Side-chain substitutions in a minibinder against a pyrroline-5-carboxylate reductase domain

The binder covers a surface made of a helix bearing aromatic and threonine side chains, several neighbouring loops and a lysine. This surface belongs to a pyrroline-5-carboxylate reductase catalytic N-terminal domain-containing protein from the Bacteroidota/Chlorobiota group. Every structure and binding outcome here comes from computation, not experiment.

Target sequence: MNIAIIGAGNIGGALAQGWAKSGHRIFFGVKDPAAFTSDALLAQYETITAHTIPEAAQAADLIVVSVPAKAVIDVANQLGQVSGKYIIETTNGSLGTSDFPNAVAALKAITGCPDVIKCFNSTGYENLLNPSYQGEGIDMFMAGNSHEAKEATRLLALELGCSECYDLGDDTRIPLVEQLAFVWTTLAFGSKLGRNIALKVLQR

Starting 80-residue binder: MSIYDRLFEHVKQYDATPDEYFEIIMDFLSNNGLAGLPDDIVDEMRKYFKENFDKFLASDEGMKSVLVDLVDMALNYIFV

Computed backbone of the complex, before any changes:
Amino acid sequence: MNIAIIGAGNIGGALAQGWAKSGHRIFFGVKDPAAFTSDALLAQYETITAHTIPEAAQAADLIVVSVPAKAVIDVANQLGQVSGKYIIETTNGSLGTSDFPNAVAALKAITGCPDVIKCFNSTGYENLLNPSYQGEGIDMFMAGNSHEAKEATRLLALELGCSECYDLGDDTRIPLVEQLAFVWTTLAFGSKLGRNIALKVLQR
Amino acid sequence: MSIYDRLFEHVKQYDATPDEYFEIIMDFLSNNGLAGLPDDIVDEMRKYFKENFDKFLASDEGMKSVLVDLVDMALNYIFV
């Protein structure tokens, strides 16, 4: 699959590596491709390349948004109209002074894409790079209106090494998925367990 | 209530110096899962707060905006 990753920070870099190992082609969408500082990934993986945001989006079947939340509206404007593609929204935080209730809503409204899924926001980048704890994959959680986009998102989570990606419901459940990020930070930092923890659904 | 709303309601009850306000904010973040930030990130947050203190005091909207930015600086360090 051709995957655009908008934002080459820690989360974007972790997802790029994991999916490149699985045989996907990764198109980083960045503000200045010529000044792109993740040269090690481009050197290590021939299937990872850097582009402007519009170029990366045009090349991709699926677009991942992994920028700071306050940059989402600017990214959405640069994406322009998105048709026949899925968008995965991974951010935590405020959109700044916007009227949109969340990043998924902003992306839908600005790009016209109906297939926008919230996912990959509930853990630190270390867990996306190495999602295994003593032979057990971590769990991931998503929400969104599009069943086809959620199926694609779930398969991508499994390819990273997650044991499951739980569908928590439609767009109205996005606040629930956002709160899982605060559960994780509360445990990692508030309870001082550190960043090497992850969420897991235990079943009998 | 969101962490942003809870922080605003918590901070709004004080009348303090810039340094006192910053410590109140950081203590709140520490108790709400955003503890243990590196000194350089805390220094950036402190600088931002002091540079925007007039806005912070000017209105409820200004106060909310500055508090939102401080929470997001912590979240960006953690996740981005």

Each design makes one substitution in the baseline, the best binder so far. The first, L34S, replaces a binder loop leucine that only grazes target F182 and T185. It is predicted to impair binding. The model cannot place this binder with confidence, and such light contacts hardly explain why, though leucine may help hold the loop in shape.

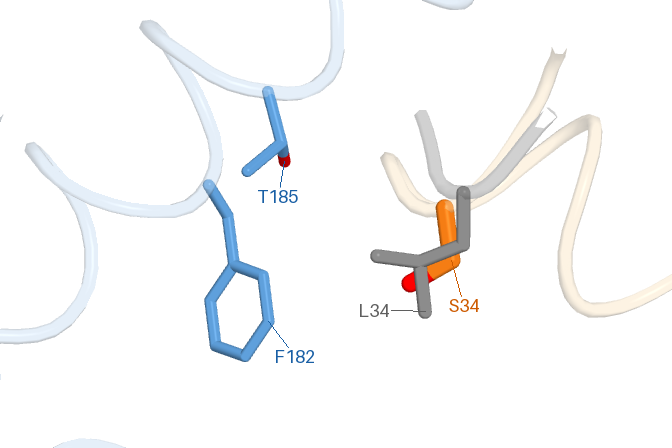
L34S near target F182 and T185, with the old side chain gray, the new one orange and target residues blue. In every panel, a dashed line is a polar contact in that particular model; only those that persist from model to model count as bonds in the text.

D72N alters an aspartate in binder helix 4 that rests against target S94 and hydrogen-bonds to its backbone. This design is predicted to bind more tightly and becomes the baseline. Asparagine keeps both contacts and also meets target G93. A neutral amide, able to donate as well as accept hydrogen bonds, probably suits this stretch of backbone better than a charge does.

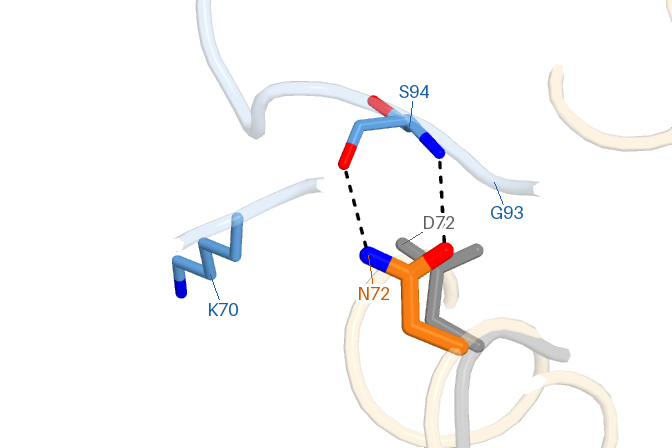
D72N beside target K70, G93 and S94.

N72T exchanges that asparagine, with its contacts to target G93 and S94, for threonine. By the model, the result is far less likely to bind. No reliable bound arrangement emerges, perhaps because the shorter, branched side chain cannot reproduce the amide's hydrogen bond.

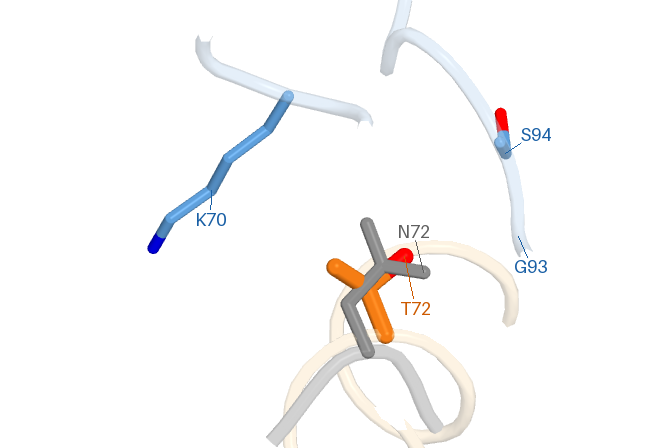
N72T with target K70, G93 and S94.

G33H adds a side chain to a binder loop glycine whose backbone hydrogen-bonds to target T185. The design is expected to be a weaker binder. Histidine keeps that bond, lies against target F182 and T186, and hydrogen-bonds to T186. These gains do not explain the result; the loop may need a conformation that glycine adopts more easily.

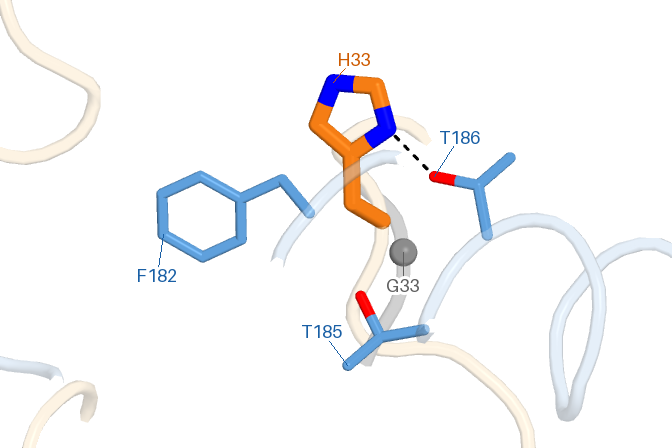
G33H near target F182, T185 and T186.

In binder helix 4, N76D puts a charge on a residue that sits against target P68. The substitution is predicted to be advantageous and joins D72N in the baseline. Aspartate still touches P68, while binder D69 loses its salt bridge to target K70 and binder N72 its packing against target S94. The contacts show no reason for the gain, although longer-range attraction to K70 is possible.

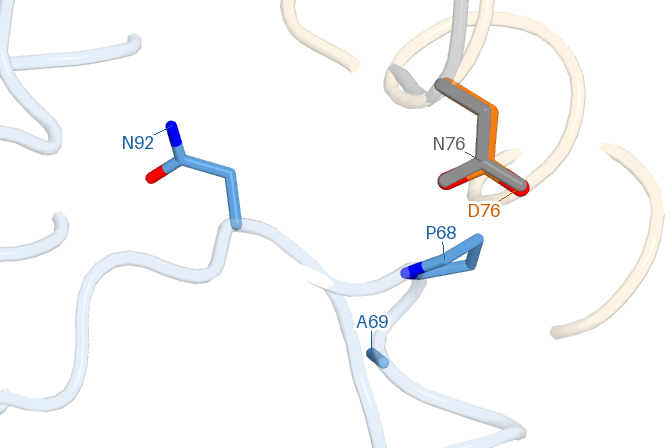
N76D beside target P68, A69 and N92.

V80L enlarges the binder's C-terminal residue, which touches target P68 and shares a backbone-to-backbone hydrogen bond with target N10. Predicted binding is about the same, so valine stays. Leucine keeps those contacts, reaches target V67 and adds a bond from its backbone to N10. Bonding through the backbone may make the exact side chain less important.

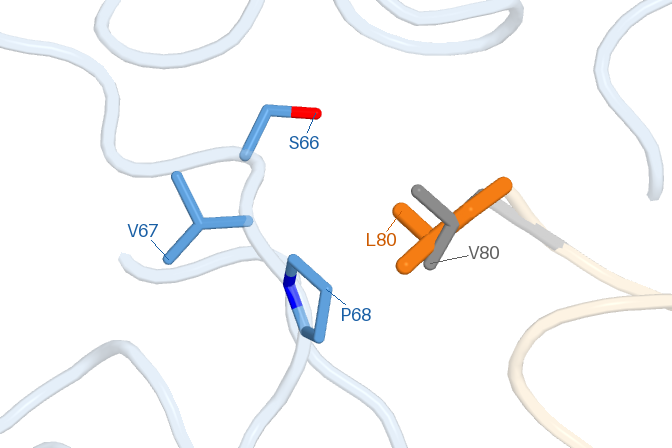
V80L with target S66, V67 and P68.

I3M replaces an isoleucine in binder helix 1 that leans on target F182. It is predicted to be tolerated, without benefit, and is not kept. Methionine also meets F182, suggesting that either hydrophobic side chain serves. Elsewhere, binder L75 gains contact with target N92, and binder A35 loses contact with target F189.

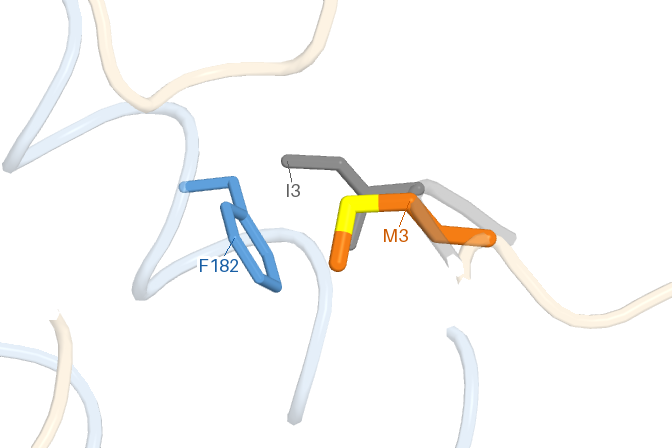
I3M next to target F182.

N72D restores the starting aspartate where the baseline's asparagine touches target G93 and hydrogen-bonds to the S94 backbone. This design is predicted to bind much more weakly. The hydrogen bond survives, but the G93 contact goes, as does that of binder A35 with target F189. The site again appears to prefer a neutral amide, and repulsion from binder D76, a helical turn away, may now add to the cost.

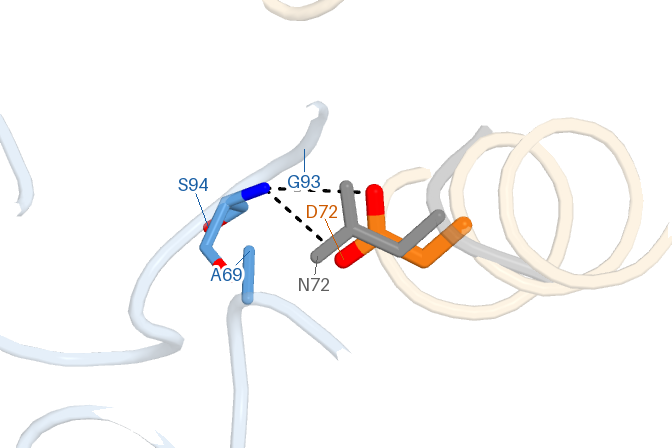
N72D near target A69, G93 and S94.

F79Q changes a phenylalanine in binder helix 4 that nestles among target N92, T123, A181, W184 and T185. The substitution is predicted to be severely damaging. The model finds no dependable placement for the binder, plausibly because a flexible polar side chain cannot stand in for a large ring in this pocket.

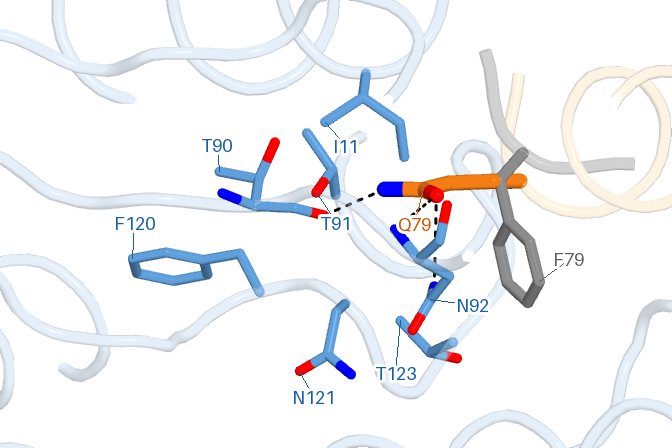
F79Q among target residues including I11, N92, N121 and T123.

D76S shortens the binder aspartate that lies against target P68 and removes its charge. A much weaker binder is expected. Serine only brushes P68. Since asparagine and aspartate both reach the proline, and aspartate fares better, length and negative charge probably both contribute.

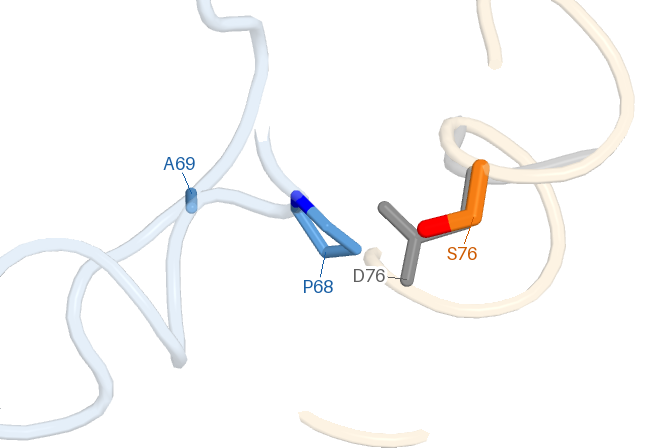
D76S beside target P68 and A69.

L75F places a ring in binder helix 4 where leucine contacts target F182. The model rates this design less likely to bind. Phenylalanine touches target N92, G93 and F182, and the salt bridge from binder D69 to target K70 returns, but binder A35 parts from target F189. The extra bulk may shift how the binder sits.

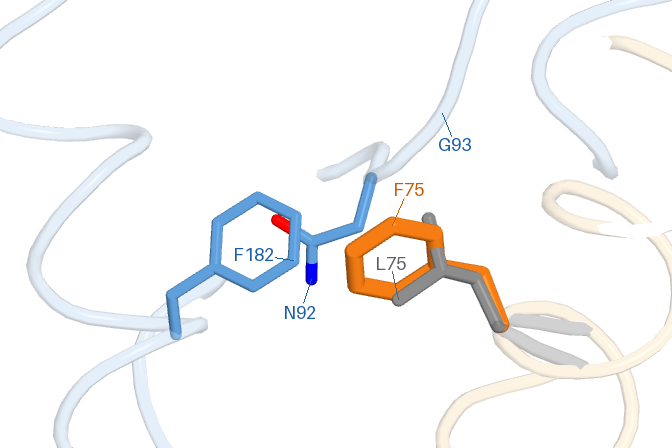
L75F with target N92, G93 and F182.

F79I puts a branched aliphatic side chain in place of the binder ring surrounded by target N92, T123, A181, W184 and T185. It is predicted to impair binding greatly. As with glutamine, the complex cannot be modelled confidently. Hydrophobicity alone thus seems insufficient, and the pocket likely needs the ring's size and flat shape.

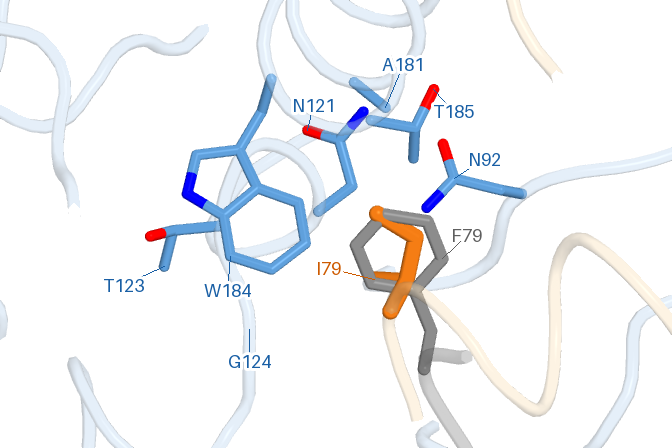
F79I among target residues including N92, T123, A181, W184 and T185.

A35Y enlarges a binder loop alanine that rests on target F189. The design is far less likely to bind, by the model. Tyrosine hydrogen-bonds to the F189 backbone and contacts target F189, G190 and K192. The added contacts leave the outcome unexplained, though fitting so large a residue may strain the loop.

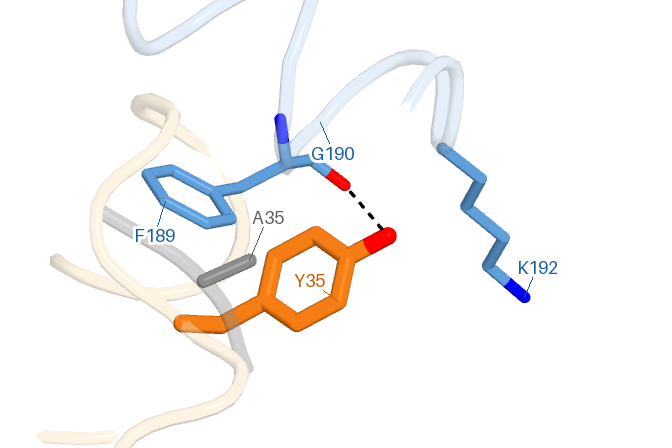
A35Y near target F189, G190 and K192.

M45R replaces a methionine in binder helix 3 that has no persistent contact with the target. It is predicted to improve binding and enters the baseline. Arginine makes no lasting contact either, but the interface shifts. The backbone of binder N32 now hydrogen-bonds to target T185 and to the T186 backbone, and binder L34 settles against T185. Binder G33 loses its bond to T185, while binder Y4 and A35 lose contact with target G93 and F189, respectively. The benefit is presumably indirect, perhaps through repositioning of the loop after binder helix 2.

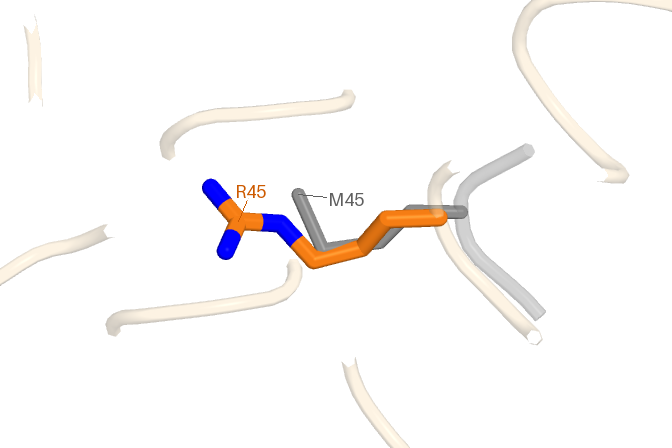
M45R, with no target residue close enough to be drawn.

N72I introduces a hydrophobic side chain where the binder's asparagine now touches target G93 and S94 and hydrogen-bonds to the S94 backbone. Much weaker binding is predicted. Isoleucine retains only the packing against S94, and binder Y4 loses both its hydrogen bond and its packing there. Like threonine, isoleucine lacks the amide and branches close to the backbone, which probably fits this target loop poorly.

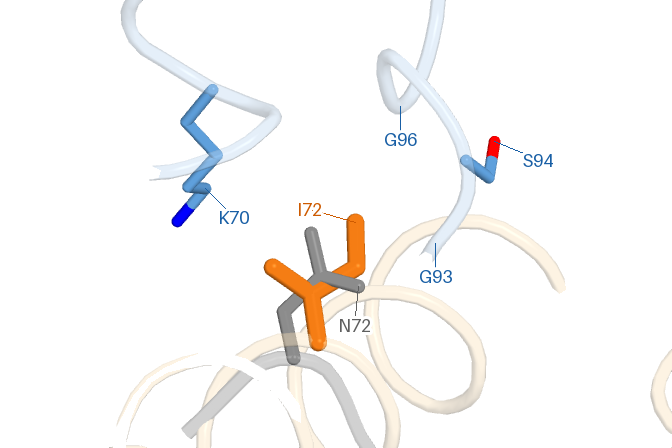
N72I beside target K70, G93, S94 and G96.

The best design overall carries M45R, D72N and N76D. It is expected to be a far stronger binder than the starting design, and its interface is modelled with confidence.

Final sequence: MSIYDRLFEHVKQYDATPDEYFEIIMDFLSNNGLAGLPDDIVDERRKYFKENFDKFLASDEGMKSVLVDLVNMALDYIFV

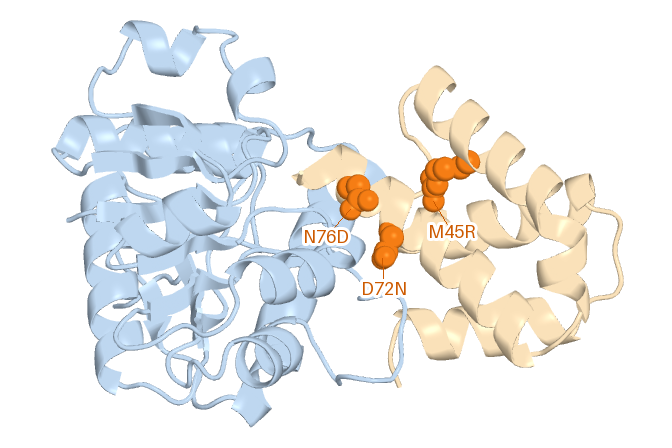
The whole final complex, with the target pale blue, the binder pale orange and the side chains changed by M45R, D72N and N76D as orange spheres.

The predictions favor an interface carried by binder helix 4. They call for an aromatic ring at binder position 79, in the pocket of target N92, T123, A181, W184 and T185; a neutral amide at 72, against target G93 and S94; and aspartate at 76, beside target P68. At binder position 75, leucine is preferred to phenylalanine against target F182. Binder I78 on target T185 and F189, binder Y4 on target S94 and the salt bridge from binder D69 to target K70 add further contacts, though none of these positions is varied.

Binder positions 3 and 80 each tolerate the other hydrophobic side chain tried, and arginine is favored over methionine at 45, away from the target. The predictions argue against giving up the ring at binder position 79, placing a negative charge or a β-branched residue at 72, using serine at 34 or 76, or adding bulk at 33 or 35, even when that bulk brings more contacts.